The binder covers a mostly helical patch on a DUF222 domain-containing protein, where valines, an alanine, a proline and a histidine lie among acidic side chains.

The target sequence: MSERPPVRSATDALLEASALWILGDSPPGFLVDAAVEATVAGLDSPALHELAGMSDADSPWDLREALGRALVELDASVPDPRDPATLQLALRELAAQFLHERISIRELVDRARSVIDEGAGTPHEAEALLAAGEALDAGRITAHQAQLDALDWAAGLTRA

The starting design, a 64-residue minibinder that meets it with two helices: MRRPSEEDEYLDWLIAELLRELRQAYEEFLYYRRERDRAAARYYRRRIRFLARVLWEAVRRRAA

Here is the predicted structure of the unmutated complex.
Amino acid sequence: MSERPPVRSATDALLEASALWILGDSPPGFLVDAAVEATVAGLDSPALHELAGMSDADSPWDLREALGRALVELDASVPDPRDPATLQLALRELAAQFLHERISIRELVDRARSVIDEGAGTPHEAEALLAAGEALDAGRITAHQAQLDALDWAAGLTRA
Amino acid sequence: MRRPSEEDEYLDWLIAELLRELRQAYEEFLYYRRERDRAAARYYRRRIRFLARVLWEAVRRRAA
């Protein structure tokens, strides 16, 4: 219904990556990559630049501190794992990673199941993906059909 | 006597240049990843990491 400036969309992308990382199902490299992407998109924050320059050699505590400062500087807040909205953000990040071919359908289904277990609430928005994963596990659909179903799910989630 | 314009101008120029180079490296990374050229994609991922680190160092120095 509404159109938004690209700058706001970049902050949302960083929040989505943050939510996935906080729920424990993302390597630190994805968070650092999201900070690089936000910088490329034009977000300008000293703590964001610090986060983008970090690596998996930095402790999770240091990453968490830099992320928190970056989000504050960008007028946002760190996703709370007890908030149902955080699970939605994490699912949007997984959808984006899948659409960009950074993870396989097996990784997508497994990680979606994991963040649902760690997050709050019951996400009806994941039902189609979970159903495709179950049908694939049971041999009721082919790997090709599961891929198409997951692509439809991911495209619908990132558009909503 | 304050001389912020010379060093500050250099750092401002350097930060802008690093941002341009970071954007270019990111676009090259995306291109080669789509082309399935693993060696080129790995090169540009390393270049992105280097540029992001140097950008942070320049930003920190500018603020000092």
């Amino acid at each position: 219904m509404s159109e938004r400036p690209p700058v706001r969309s970049a902050t949302d992308a960083l929040l989505e990556a943050s939510a996935l990382w906080i729920l424990g199902d993302s390597p630190p490299g994805f968070l650092v990559d999201a900070a690089v992407e936000a910088t490329v998109a034009g977000l300008d924050s000293p703590a964001l630049h610090e986060l983008a320059g970090m690596s998996d050699a930095d402790s999770p505590w240091d990453l968490r501190e830099a992320l928190g400062r970056a989000l504050v500087e960008l007028d946002a807040s760190v996703p709370d794992p007890r908030d149902p909205a955080t699970l939605q953000l994490a699912l949007r990040e997984l959808a984006a990673q899948f659409l960009h071919e950074r993870i396989s359908i097996r990784e997508l289904v497994d990680r979606a199941r994991s963040v649902i277990d760690e997050g709050a609430g019951t996400p009806h928005e994941a039902e189609a993906l979970l159903a495709a994963g179950e049908a694939l596990d049971a041999g009721r659909i082919t790997a090709h059909q599961a891929q198409l179903d997951a692509l439809d799910w991911a495209a619908g989630l990132t558009r909503a | 006597m304050r001389r912020p314009s010379e060093e500050d101008e250099y750092l401002d120029w350097l930060i802008a240049e690093l941002l341009r180079e970071l954007r270019q490296a990111y676009e090259e990374f995306l291109y080669y990843r789509r082309e399935r050229d693993r060696a080129a994609a790995r090169y540009y991922r390393r270049r992105i990491r280097f540029l992001a680190r140097v950008l942070w160092e320049a930003v920190r120095r500018r603020a000092a």

All structures and binding effects here are predictions; nothing has been measured. Each round makes substitutions in the best binder so far, called the parent.

Problem: Can I order leucine 19 to glutamine, arginine 23 to tryptophan, arginine 45 to serine and tryptophan 56 to lysine together without losing binding?

Solution: No, predicted binding drops sharply. In the parent, Arg23 hydrogen-bonds to the backbone of target Val40, Arg45 pairs with target Asp33, and Trp56 lies against target Pro46, His49 and Glu50. The variant has no reliable placement, and no single substitution can be blamed.

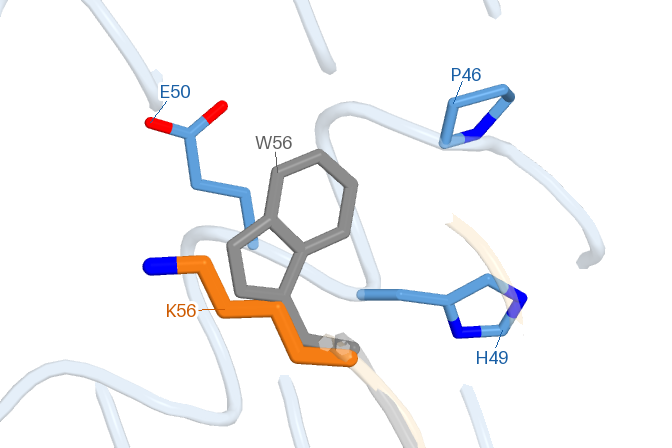
Tryptophan 56 (gray) to lysine (orange), overlaid on the parent's pose, with target Pro46, His49 and Glu50 (blue). These views use one predicted model apiece and draw its polar contacts as dashes; the text goes by what most predictions agree on, which may be fewer bonds.

Problem: What's your verdict on arginine 23 to lysine, arginine 33 to asparagine, alanine 52 to leucine and arginine 53 to phenylalanine: help, hindrance or neither?

Solution: A large predicted hindrance, with no convincing fit. Binder Ala52 sits against the target's own Ala52, where leucine may be too bulky.

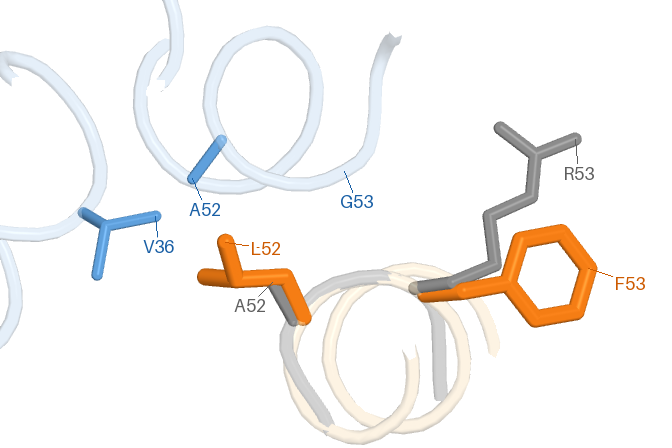
Alanine 52 to leucine and arginine 53 to phenylalanine, overlaid near target Val36, Ala52 and Gly53.

Problem: Would you keep or drop leucine 19 to histidine, tyrosine 26 to arginine and arginine 53 to histidine?

Solution: Drop them; modelled binding suffers badly. His19 and His53 gain hydrogen bonds to target His49 and Gly53, but Tyr26's bond to target Glu37 disappears. The binder shifts, pulling Leu22 and Arg23 off target Val40. The new polar contacts apparently cannot repay those losses.

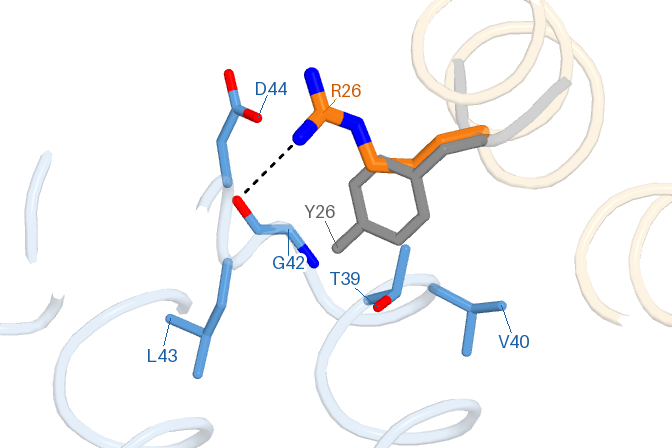
Tyrosine 26 to arginine in the new pose, near target Val40 and Gly42.

Problem: What's leucine 55 to histidine likely to do to binding?

Solution: It is predicted to enhance it, and His55 joins the parent. Both side chains rest against target His49, so the contacts alone don't explain the gain. A flat, polar ring may suit that histidine neighbour better.

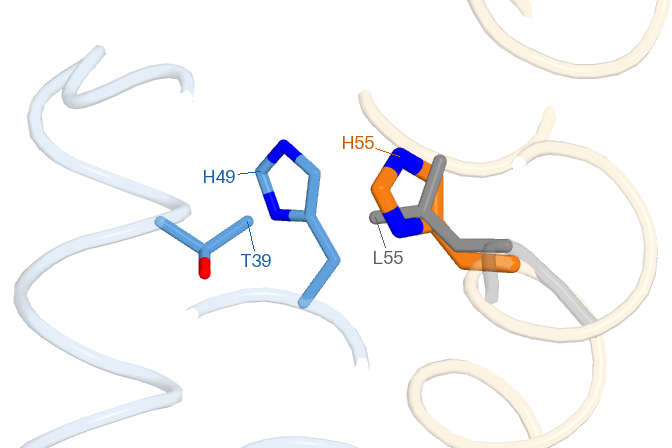
Leucine 55 to histidine, beside target Thr39 and His49.

Problem: Does combining leucine 22 to arginine, arginine 23 to glycine, arginine 33 to isoleucine and arginine 49 to glutamine sacrifice binding strength?

Solution: Yes, predicted strength plunges, and the placement becomes uncertain. Glutamine cannot reproduce Arg49's salt bridge to target Asp33, while Leu22 and Arg23 both lose side chains that covered target Val40. Glycine may also loosen the helix.

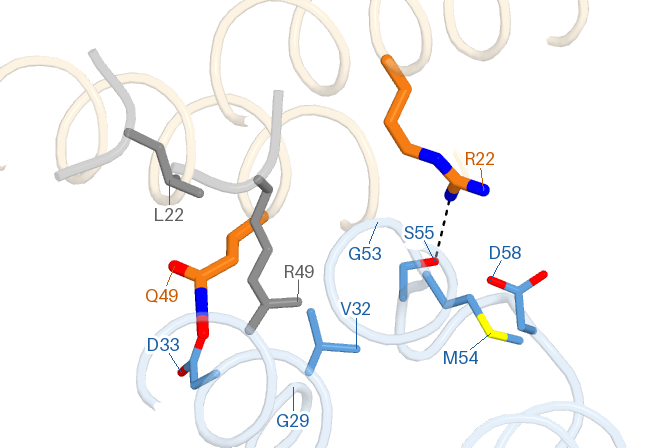
Arginine 49 to glutamine and leucine 22 to arginine, with target Gly29, Val32 and Asp33.

Problem: I only have budget for improvements. Does tyrosine 26 to alanine qualify?

Solution: It doesn't; computed binding is flat, and the parent stays. Without the ring against target Glu37 and Val40, the binder slides. Its Glu27 takes over on target Val40 and its Leu22 moves to target His49, which may compensate.

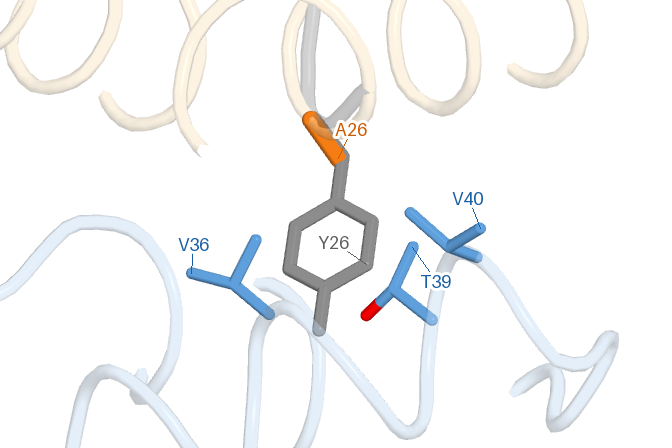
Tyrosine 26 to alanine in the new pose, near target Val36, Thr39 and Val40.

Problem: Can I safely order leucine 30 to arginine, arginine 45 to histidine and alanine 63 to leucine?

Solution: Yes, binding is expected to improve, and all three carry forward. Arg45 paired with target Asp33 but sat near the positive target Arg102. His45 touches and hydrogen-bonds to that aspartate, probably with less repulsion. Leu63 adds a nonpolar contact with target Pro46, while position 30 still has no stable partner. The credit can't be divided.

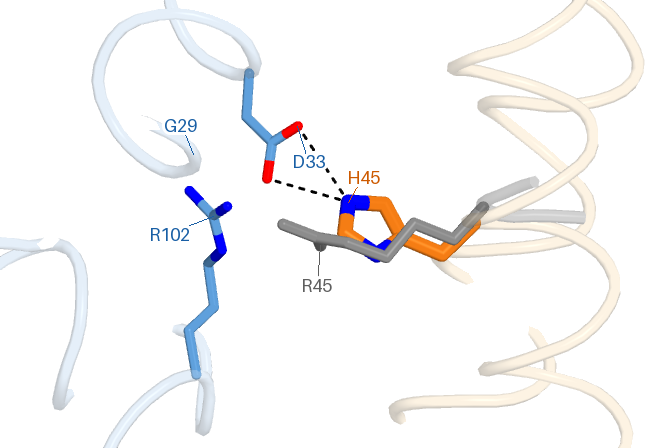
Arginine 45 to histidine, with target Gly29, Asp33 and Arg102.

Problem: Are leucine 22 to valine, arginine 36 to glycine and histidine 55 to asparagine a help, a hindrance or neither?

Solution: Neither, really, in the prediction, so the parent stands. Val22 only grazes target Val36 and Val40, and Arg36's salt bridge to target Glu101 goes. A hydrogen bond from Asn55 to target His49 and a bridge from Arg49 to target Asp56 may offset this.

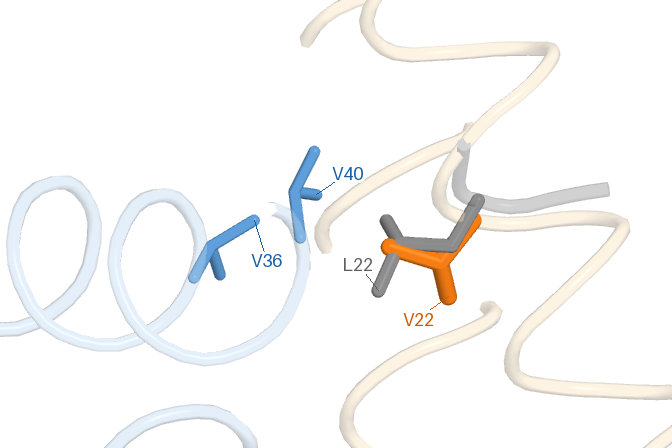
Leucine 22 to valine, beside target Val36 and Val40.

Problem: Would you keep the leucine 22 to arginine variant or drop it?

Solution: Drop it; predicted binding collapses, leaving no dependable pose. Leu22 nestles against target Val36 and Val40, which offer nothing to stabilize a long, charged side chain. That mismatch is the likely reason one substitution does so much harm.

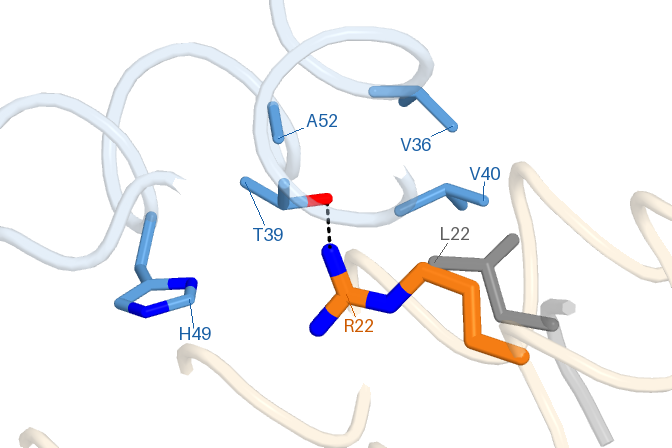
Leucine 22 to arginine, with target Val36, Val40 and His49.

Problem: What are leucine 22 to arginine, arginine 23 to histidine and arginine 33 to valine likely to do to binding?

Solution: They are expected to diminish it greatly. The binder again finds no clear seat. Removing Arg33's charge near target Arg102 fails to rescue a design carrying Arg22.

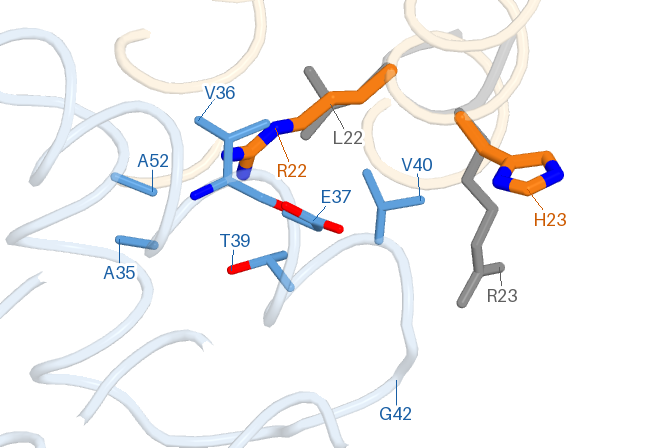
Leucine 22 to arginine and arginine 23 to histidine, overlaid near target Val36 and Val40.

Problem: Do leucine 22 to arginine, isoleucine 48 to arginine and tryptophan 56 to histidine cost binding strength?

Solution: Yes, modelled strength falls steeply, with no trustworthy pose. Two nonpolar neighbours of target Val36 become charged, and the ring over target Pro46 shrinks. Arg22 alone could account for the result.

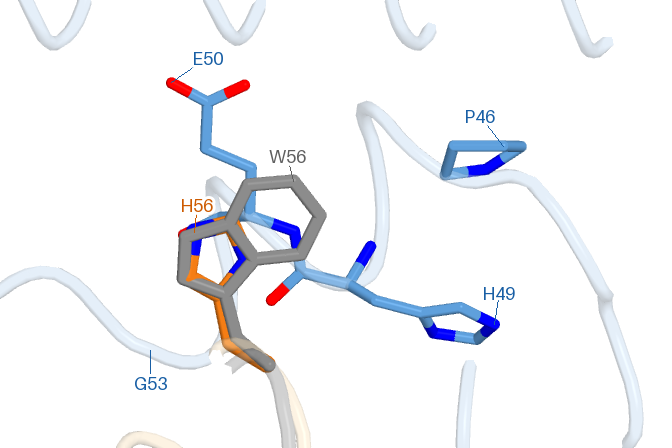
Tryptophan 56 to histidine, overlaid near target Pro46, His49 and Glu50.

Problem: If I pay only for gains, do leucine 22 to phenylalanine, arginine 53 to isoleucine and leucine 63 to glutamate qualify?

Solution: They don't; predicted binding goes far down and the docking is unresolved. Phe22 may crowd the target's valines, and Glu63 puts a charge where leucine met target Pro46.

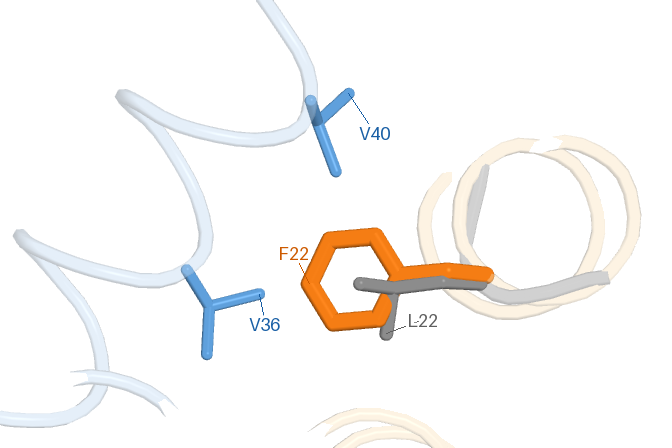
Leucine 22 to phenylalanine, overlaid near target Val36 and Val40.

Problem: Can I order arginine 36 to glutamate, histidine 45 to arginine, histidine 55 to serine and tryptophan 56 to lysine without worry?

Solution: No, computed binding drops heavily. Arg45 restores a salt bridge to target Asp33, but the one to target Glu101 is lost. Ser55 hardly reaches target His49, and Lys56 meets target Glu50 and Gly53 while leaving Pro46 and His49. Losing both rings around that histidine plausibly matters.

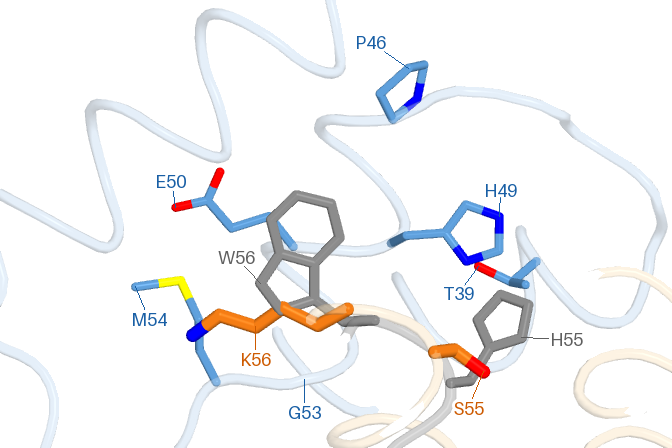
Tryptophan 56 to lysine and histidine 55 to serine, with target Pro46, His49, Glu50 and Gly53.

Problem: How would you judge leucine 22 to histidine, valine 59 to isoleucine and leucine 63 to valine: help, hindrance or neither?

Solution: A major predicted hindrance, without a settled pose. His22 brings polarity to the target's valines. The other substitutions reshape side chains that touched target His49 and Pro46, and may contribute.

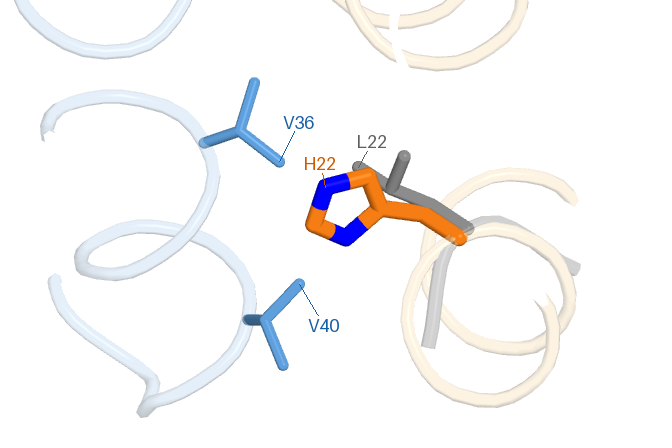
Leucine 22 to histidine, overlaid near target Val36 and Val40.

Problem: Keep or drop arginine 49 to asparagine, tryptophan 56 to glutamine and leucine 63 to valine?

Solution: Drop them; expected binding suffers severely, and no credible complex emerges. Arg49 reached the target's Gly29 backbone, Val32 and Asp33, a lot to ask of short, neutral asparagine. Glutamine likewise lacks Trp56's broad packing surface.

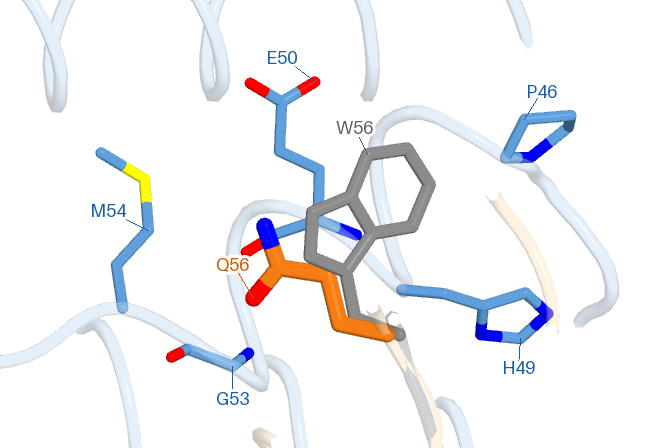
Tryptophan 56 to glutamine, overlaid near target Pro46, His49 and Glu50.

Problem: What should I expect from arginine 23 to methionine, arginine 36 to threonine, arginine 49 to alanine and alanine 52 to leucine?

Solution: Much weaker predicted binding, with the pose in doubt. The arginines that paired with target Glu101 and Asp33 are gone, and Leu52 may again crowd target Ala52.

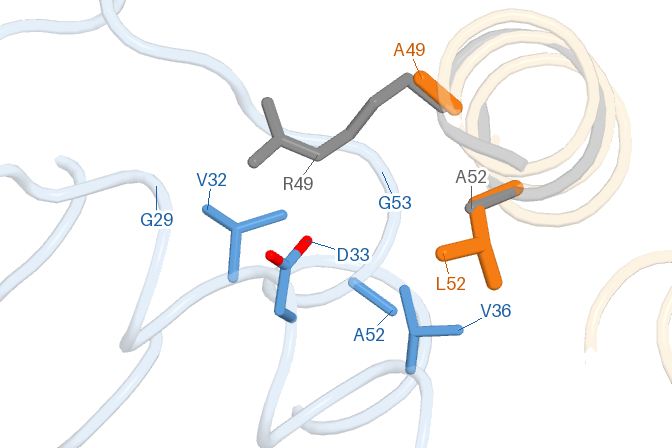
Alanine 52 to leucine and arginine 49 to alanine, overlaid near target Val32, Asp33 and Ala52.

Problem: Do glutamate 17 to arginine, arginine 30 to glutamine, arginine 33 to alanine and histidine 55 to leucine sacrifice strength?

Solution: Yes, a great deal of modelled strength. The binder adopts a different pose, with Leu55 away from target His49. Undoing the earlier gain at 55 may contribute, but the other positions had no firm hold on the target, so contacts explain little more.

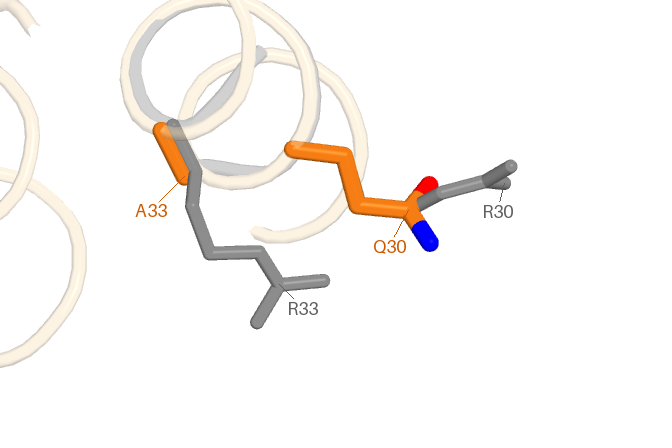
Arginine 33 to alanine and arginine 30 to glutamine in the new pose, with no target residue near enough to draw.

Problem: My budget covers only better binders. Do phenylalanine 29 to tryptophan, arginine 33 to glutamate, isoleucine 48 to threonine and valine 59 to threonine qualify?

Solution: They do; predicted binding goes up, and all four enter the parent. Trp29 reaches target Asp33, which phenylalanine didn't, and Glu33 removes a positive charge near target Arg102, although binder Arg30 now approaches it. Arg49 gains a bridge to target Asp56. Together these seem to outweigh lighter packing: the threonines only brush target Val36 and His49, and Leu22 leaves that valine.

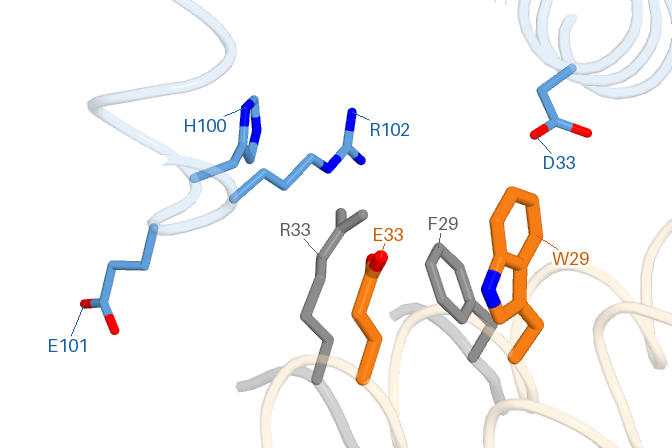
Arginine 33 to glutamate and phenylalanine 29 to tryptophan, with target Asp33, Glu101 and Arg102.

Problem: Can I order arginine 23 to asparagine without losing binding?

Solution: Yes, binding is predicted to hold steady, though the parent keeps arginine. Asn23 still leans on target Val40 but loses the backbone hydrogen bond, suggesting that bond is dispensable.

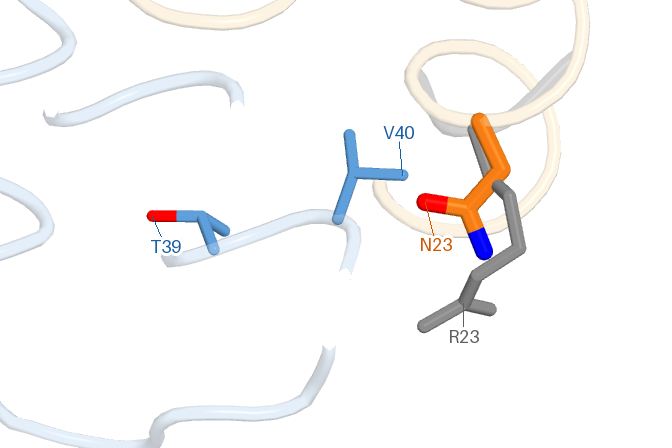
Arginine 23 to asparagine, beside target Thr39 and Val40.

The best design carries Trp29, Arg30, Glu33, His45, Thr48, His55, Thr59 and Leu63. Its interface is confidently modelled, and its predicted binding is far better than the starting design's.

Its sequence: MRRPSEEDEYLDWLIAELLRELRQAYEEWRYYERERDRAAARYYHRRTRFLARVHWEATRRRLA

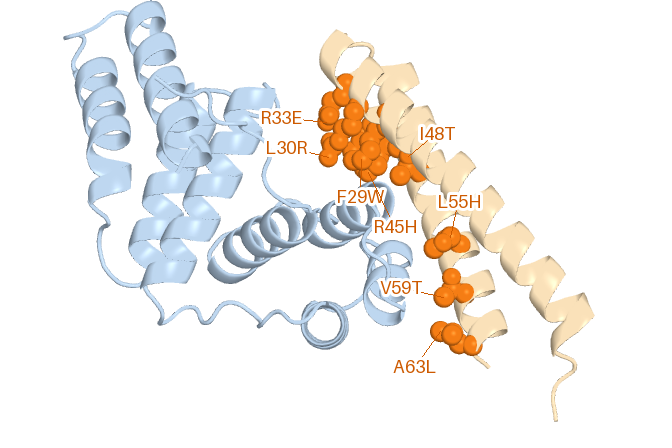
The final complex, with the target pale blue, the binder pale orange and the changed side chains as orange spheres.

So what does this target want? On the binder's first helix, the predictions favor a modest nonpolar side chain at 22, near target Val36 and Val40. Arginine there is damaging by itself, and phenylalanine and histidine appear only in losing combinations. Arg23 and Tyr26 cover target Val40 but tolerate asparagine and alanine, respectively.

Around target Asp33, they favor Trp29 for packing, His45 for hydrogen bonding and a long, positive Arg49, with less positive charge at 33 and 45 near target Arg102. Around target Pro46 and His49, they favor rings at 55 and 56 and a nonpolar Leu63, with small Ala52 nearby. Only His55's gain is shown in isolation. The combinations suggest avoiding bulk at 52, a short neutral residue at 49 and smaller polar replacements for Trp56.